Researcher: The target is 2-amino-4-hydroxy-6-hydroxymethyldihydropteridine pyrophosphokinase from Weeksellaceae, an enzyme of folate synthesis, and the binder is a 72-residue minibinder.

The target sequence: MSQHEATLLLGSNLGDRKINIEVALRRIETEVGVIIEKTDLIITDPVEFDSNNFFCNIAVLIKTQYSPKKLLNLLKTIEREMGRAKDTLIAGGYQDRIIDIDIVLYNGLRFYCKDLEIPHQKHMYERDFSRRLLDALIKHKKQ

The starting binder: NRNRKMTRRSLREAGEIFIRLANEAGVPIVHVELGDGDYSDEEFFNLFADEFSDPADAERFRRELDELMAAQ

Structure prediction before any mutation:
Amino acid sequence: MSQHEATLLLGSNLGDRKINIEVALRRIETEVGVIIEKTDLIITDPVEFDSNNFFCNIAVLIKTQYSPKKLLNLLKTIEREMGRAKDTLIAGGYQDRIIDIDIVLYNGLRFYCKDLEIPHQKHMYERDFSRRLLDALIKHKKQ
Amino acid sequence: NRNRKMTRRSLREAGEIFIRLANEAGVPIVHVELGDGDYSDEEFFNLFADEFSDPADAERFRRELDELMAAQ
């Protein structure tokens, strides 16, 4: 019934990063909502990170029926299942995460709790690649 | 009567109601601010109602929103 607008930022730094992002986007469309707009993929400069752990990133705009924490829980389930499916042979506290999915914006809300901060502070104000992706999403909507 | 437009004051008060009831229901929320968007009381309820797992908590949320709107 009600549809809410959320901006998500996805990243992958393990395995086939492009495939991992595509799988995550497919699950989002199946389980979470409708992808309205998406950016091109970008690659984060390895100089900022260990050269073995560069990221491939994308931003998407979705419509969803879920409230902020329900949306977070669904996205965390996707992250865990994608990581667990690839990582069943490795145990312990260190887990390979082949996908990260962050909520950056949700409608015009400011929404803060222990495990969720909207707008996402680092993506909005601290990370140049995130800002570039967010700006690119805005240009796509206006076209 | 539901689906009535909320004033800016009512939106602020409804956010406070949501935060209080969520915390009482074991859903710790620190802050909610709705920005410049227009909301009806039905839209506000539907935005946050699924944060409550227990239907009784969602019904209390509905009831307190109705009381707020009656005073609007």

Where do they meet?

Modeller: The binder's strand pairs with the target's backbone at Arg110 and Tyr112, while binder Ile29, Val32 and Phe48 lie against target Phe111. The binder's second helix also reaches target His4, Tyr106 and the stretch from Ser67 to Lys70. Every structure and binding effect here is computed, not measured.

Researcher: The first mutant has lysine in place of Glu33, a binder strand residue that pairs with and rests against target Arg110. Is the predicted effect enhancing, neutral or detrimental?

Modeller: Strongly detrimental, and no reliable complex emerges. Lysine probably sets a repelling positive charge beside the arginine.

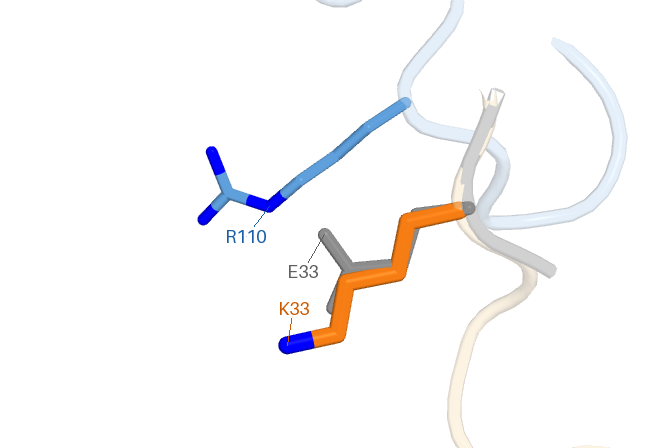
Lysine in place of Glu33 near Arg110, with the old side chain gray, the new one orange and the target blue. The close-ups each come from a single predicted structure, whose polar contacts are dashed; the description keeps to bonds found in a majority of the models.

Researcher: Take tyrosine in place of Leu47 and serine in place of Asp50, both in the second helix. Leu47 touches target His4 and Tyr106, while Asp50 hydrogen-bonds to Ser67 and touches Lys70. How does predicted affinity compare?

Modeller: It falls far short of the starting design, still the running best. Tyr47 trades Tyr106 for target Asn107 and Leu109. Ser50 keeps the hydrogen bonds but loses Lys70, and binder Phe48 leaves target Pro68. New bonds elsewhere apparently cannot offset the helix's poorer fit.

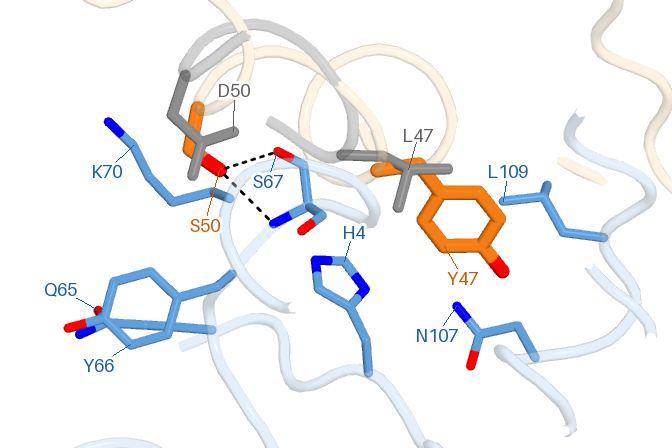
Tyrosine in place of Leu47 and serine in place of Asp50, near target His4, Ser67, Lys70, Asn107 and Leu109.

Researcher: Does phenylalanine in place of Asp50, with lysine in place of Glu51, damage the interface? Both acids hydrogen-bond to target Ser67, and Glu51 also engages Lys69.

Modeller: Yes, predicted binding suffers badly, with no trustworthy placement. Removing both acids and adding a positive charge beside target Lys69 and Lys70 is a plausible cause.

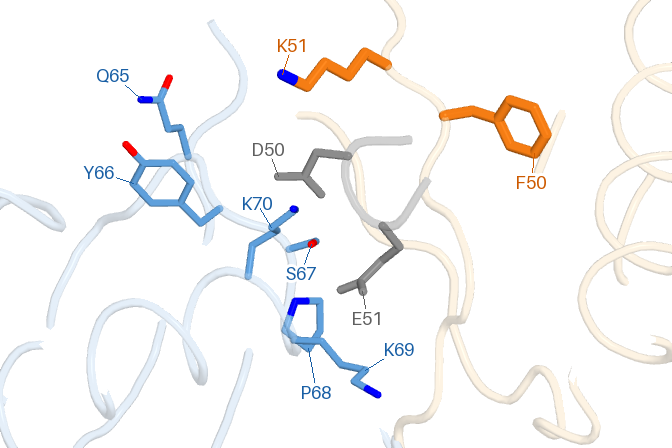
Phenylalanine in place of Asp50 and lysine in place of Glu51, overlaid on the earlier pose near target Ser67, Lys69 and Lys70.

Researcher: How would you classify alanine in place of Gly15, in the first helix, with proline in place of Ser53, in a loop? Neither original makes lasting target contact.

Modeller: Enhancing, by prediction, so this becomes the running best. The new residues make no lasting contact either, but binder Glu33 gains a salt bridge to target Arg110. Alanine favors helices and proline restricts loops, so either may steady the binder.

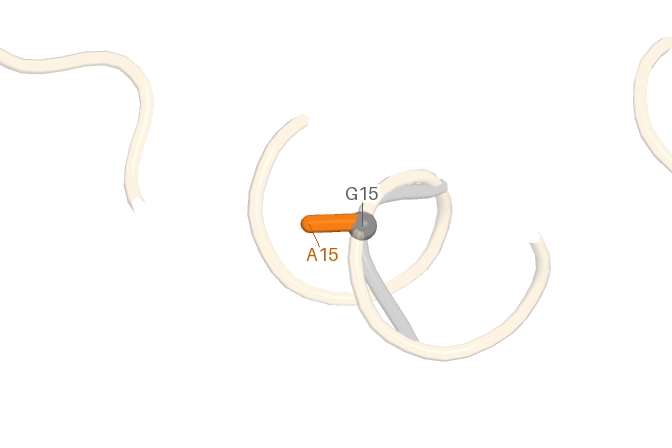
Alanine in place of Gly15, with no target residue close enough to draw.

Researcher: Now alanine in place of Phe18 and leucine in place of Tyr39. Phe18, in the first helix, grazes target Phe111, and Tyr39, in a loop, has no stable contact. How does this compare with the running best?

Modeller: It is predicted to fall far short, and its position is uncertain. The sparse contacts don't explain that, though losing these rings might undermine the binder's own packing.

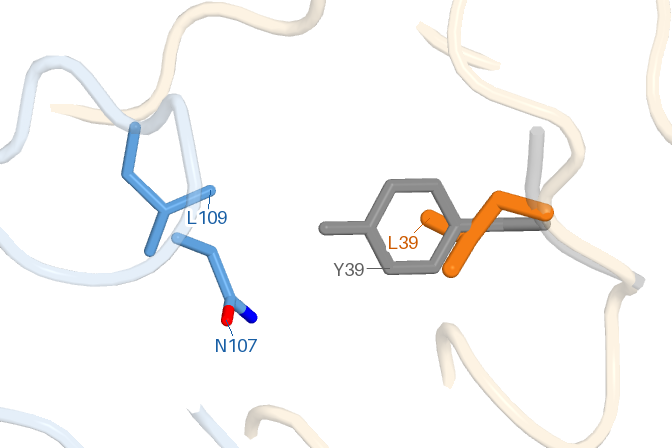
Leucine in place of Tyr39, superimposed on the earlier pose near target Asn107 and Leu109.

Researcher: Binder Val30 pairs with and lies against target Tyr112, and Asp50 bonds to Ser67. Does isoleucine in place of Val30, with tyrosine in place of Asp50, hurt?

Modeller: Yes, binding likely suffers. Ile30 keeps the pairing and adds target Cys113, but Tyr50 only brushes Gln65, Ser67 and Lys70. The lost hydrogen bonds are the likelier cause, although the swaps come together.

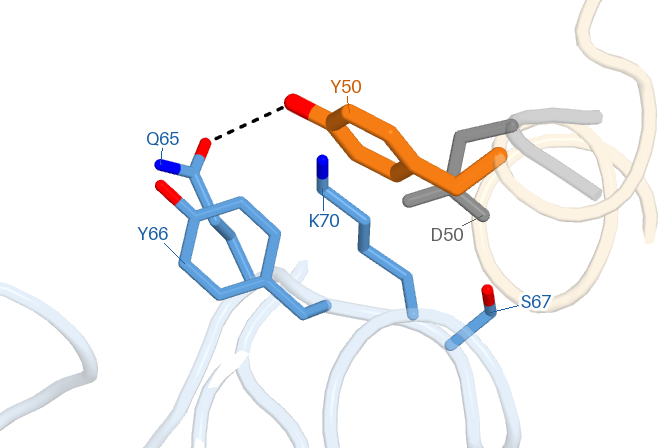
Tyrosine in place of Asp50 near target Gln65, Tyr66, Ser67 and Lys70.

Researcher: What is the effect of tyrosine in place of Phe18, with glutamate in place of Asp41? Phe18 skims target Phe111, and Asp41, in the second helix, has no regular contact.

Modeller: The prediction is enhancing, and both swaps join the running best. Tyr18 settles against Phe111, and binder Asp50 regains target Lys70, though Leu34 and Phe48 lose their hold on target Leu109. Closer ring packing may help, but so may Glu41, which makes no steady contact yet suits a helix better than aspartate.

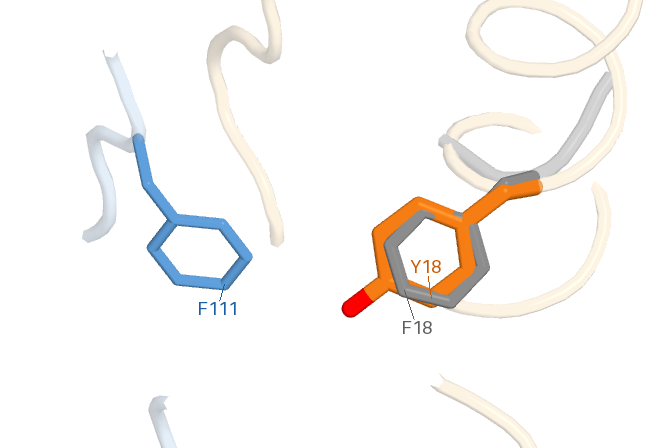
Tyrosine in place of Phe18 beside target Phe111.

Researcher: Consider threonine in place of Val32 and tyrosine in place of Phe48. Both originals press on target Phe111, and Phe48 also meets Pro68. Where does this mutant stand?

Modeller: Far below the running best in predicted affinity, without a dependable binding arrangement. Each swap brings a hydroxyl into a nonpolar patch, where it probably lacks a partner.

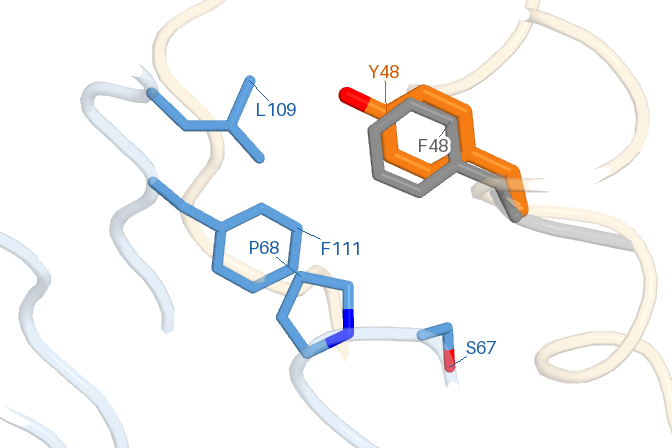
Tyrosine in place of Phe48, overlaid on the earlier pose near target Ser67, Pro68, Leu109 and Phe111.

Researcher: Binder Val27, in a loop, touches target Lys69, and Glu33 has its salt bridge to Arg110. Is the interface harmed by isoleucine in place of Val27 and asparagine in place of Glu33?

Modeller: Yes, binding is expected to weaken. Ile27 scarcely reaches Lys69, and Asn33 keeps the backbone pairing but loses the salt bridge. Together with the lysine result, that suggests Arg110 prefers an acidic neighbor, though Ile27 may share the cost.

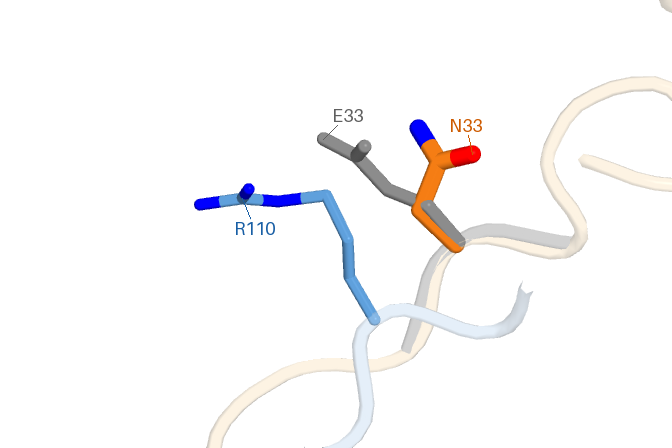
Asparagine in place of Glu33 beside target Arg110.

Researcher: How do you classify histidine in place of both Tyr39 and Asp50? In the running best, Tyr39 hydrogen-bonds to target Asn107, while Asp50 bonds to Ser67 and touches Lys70.

Modeller: Strongly detrimental in the prediction. Neither histidine holds a contact, and binder Tyr18, Ile29 and Val30 each lose one too. Giving up polar anchors at both sites probably loosens the fit.

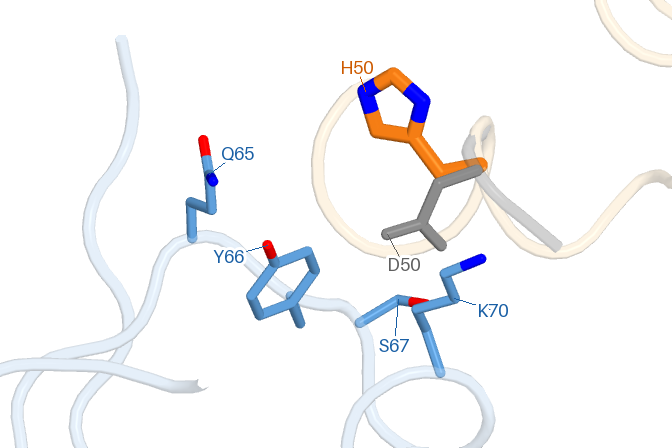
Histidine in place of Asp50 near target Gln65, Tyr66, Ser67 and Lys70.

Researcher: How does threonine in place of Leu47 compare on its own? The leucine sits against target His4 and Tyr106.

Modeller: Its modelled affinity falls short of the running best. Thr47 keeps His4 but loses Tyr106, although binder Leu34 and Phe48 recover target Leu109. Threonine is shorter, more polar and less suited to a helix, so it probably fills this spot less well.

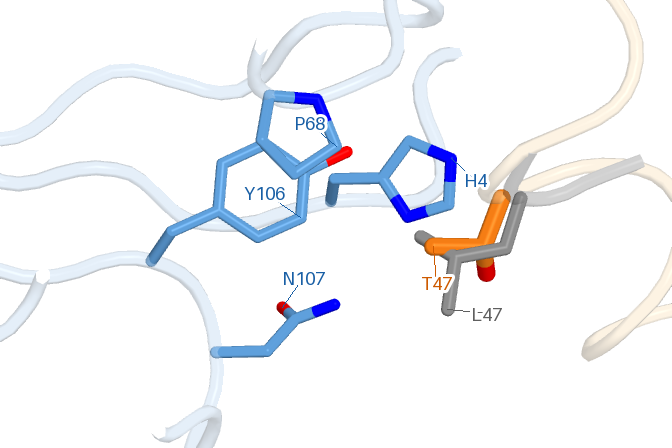
Threonine in place of Leu47 near target His4, Pro68, Tyr106 and Asn107.

Researcher: Does asparagine in place of Glu43, with tyrosine in place of Phe48, do damage? Glu43, in the second helix, just brushes target Ser2, while Phe48 contacts Pro68 and Phe111.

Modeller: Yes, predicted binding suffers severely, and no convincing complex forms. Tyr48 is common to this mutant and the one with Thr32, which casts suspicion on its hydroxyl without isolating it.

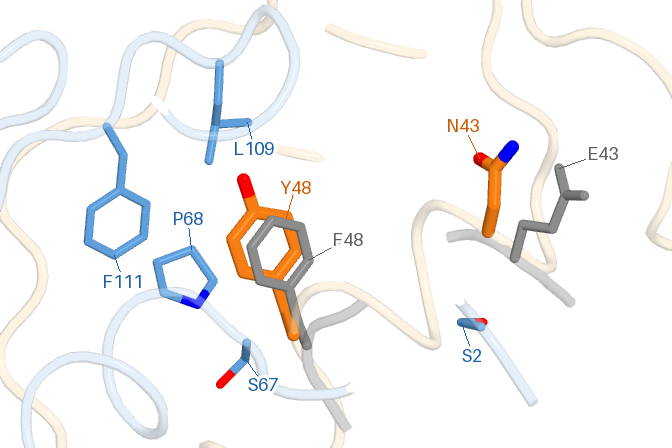
Asparagine in place of Glu43 and tyrosine in place of Phe48, superimposed on the earlier pose near target Ser2, Pro68, Leu109 and Phe111.

Researcher: Binder Leu34, in the loop after the strand, lightly touches target Gly108 and Leu109. What effect does phenylalanine in its place have?

Modeller: A detrimental one, as computed. Phe34 does rest against Leu109, so the contacts don't account for the decline. The larger ring may fit the binder's loop poorly.

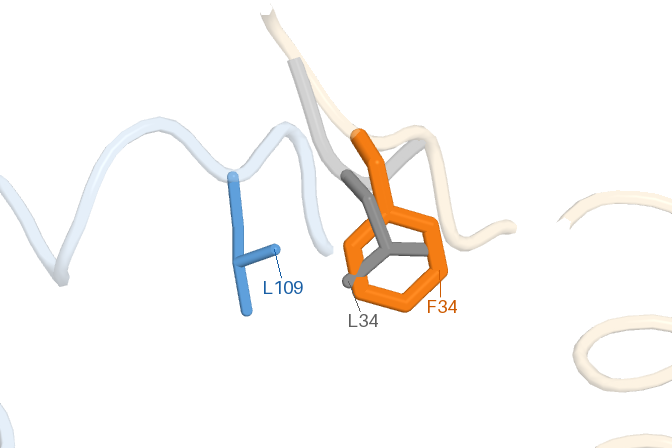
Phenylalanine in place of Leu34 beside target Leu109.

Researcher: How does tryptophan in place of Glu51 compare? The glutamate lies against target Ser67 and Lys69 and hydrogen-bonds to both.

Modeller: It is predicted to outperform the running best, and replaces it. Trp51 gives up those bonds, keeps touching Lys69 and reaches target Phe111, Cys113 and Leu116. Covering that nonpolar surface probably outweighs the loss. Binder Gly35 also gains a backbone bond to target Gly108, and Ile29 moves from Lys69 to Cys113, while Tyr18 leaves Phe111.

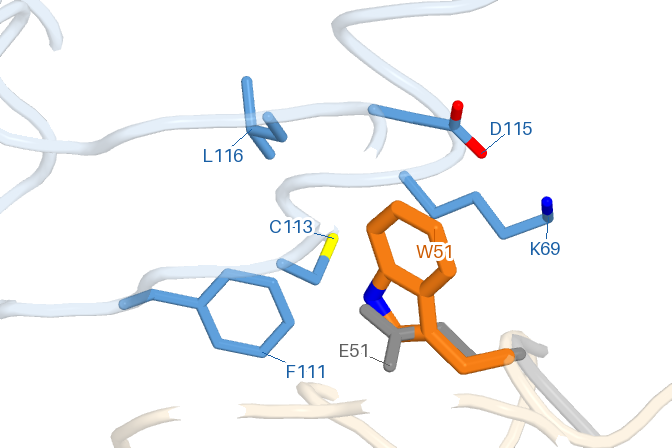
Tryptophan in place of Glu51 among target Lys69, Phe111, Cys113 and Leu116, with the old binder laid onto the new pose.

Researcher: Binder Glu43 still grazes target Ser2, and Leu47 rests on Tyr106. Does leucine in place of Glu43, with glutamine in place of Leu47, harm the interface?

Modeller: Yes, binding likely suffers greatly, and the binder has no clear placement. Polar glutamine may be a poor partner for Tyr106, which the other replacements for Leu47 also lose, but Leu43 could contribute.

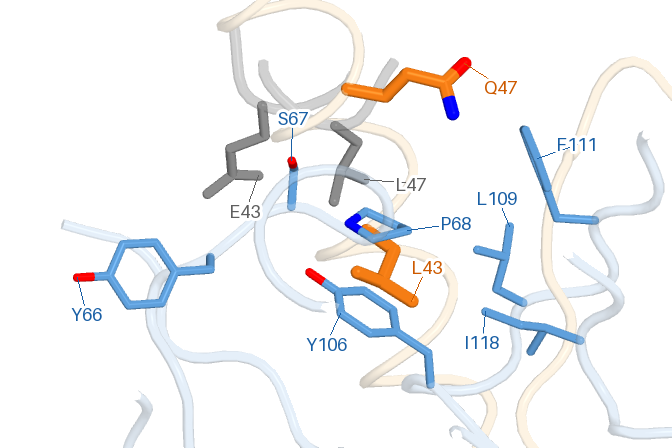
Leucine in place of Glu43 and glutamine in place of Leu47, overlaid on the earlier pose near target Pro68, Tyr106, Leu109 and Phe111.

Researcher: How would you class alanine in place of Arg4, a binder loop residue with no persistent target contact?

Modeller: Neutral by prediction, so the running best stands. Ala4 makes no contact either. Binder Tyr39 regains its bond to target Asn107 while Gly35 loses its bond to Gly108, perhaps an even trade.

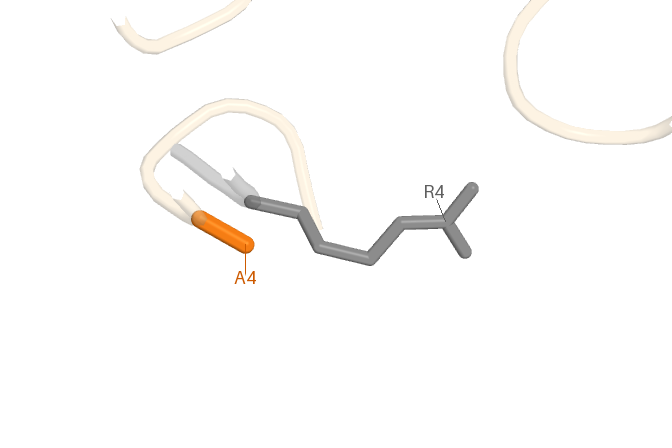
Alanine in place of Arg4, with no target residue near enough to show.

Researcher: And how does alanine in place of Arg4 compare when joined by proline in place of Gly37, another loop residue without steady contact?

Modeller: It closely matches the running best in predicted affinity, and neither swap is kept. Pro37 touches target Asn107, Tyr39 bonds to it, and binder Asp36 forms a backbone bond with target Gly108. These extra contacts at the edge seem to add little.

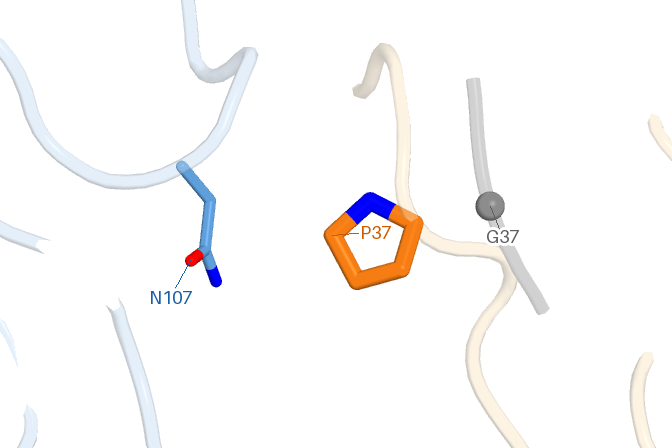
Proline in place of Gly37 beside target Asn107.

Researcher: Which design is best overall?

Modeller: The one carrying Ala15, Tyr18, Glu41, Trp51 and Pro53. It is predicted to bind far better than the start, with a confidently modelled interface.

Its sequence: NRNRKMTRRSLREAAEIYIRLANEAGVPIVHVELGDGDYSEEEFFNLFADWFPDPADAERFRRELDELMAAQ

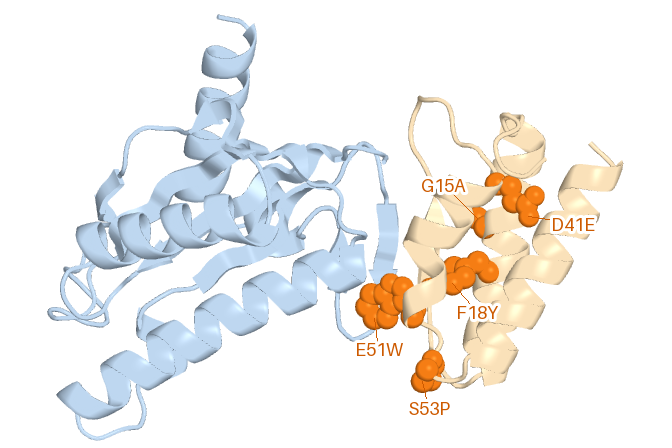
The final complex, with the target pale blue, the binder pale orange and side chains that differ from the start as orange spheres.

Researcher: What does this target want from a binder?

Modeller: The predictions favor a strand whose backbone, at binder Val30, His31 and Glu33, pairs with target Tyr112 and Arg110, with an acid at 33. Around target Phe111 they favor nonpolar side chains: Ile29, Val32, Phe48 and a large ring, Trp51, that extends to Cys113 and Leu116. Leucine at 47 suits target Tyr106, and aspartate at 50 suits Ser67 and the nearby lysines. Residues that steady the binder's fold may help too.

They disfavor lysine at 33, threonine at 47 and phenylalanine at 34. On the weaker evidence of paired swaps, they also disfavor hydroxyls at 32 and 48, replacing Asp50, lysine at 51, and removing the rings at 18 and 39.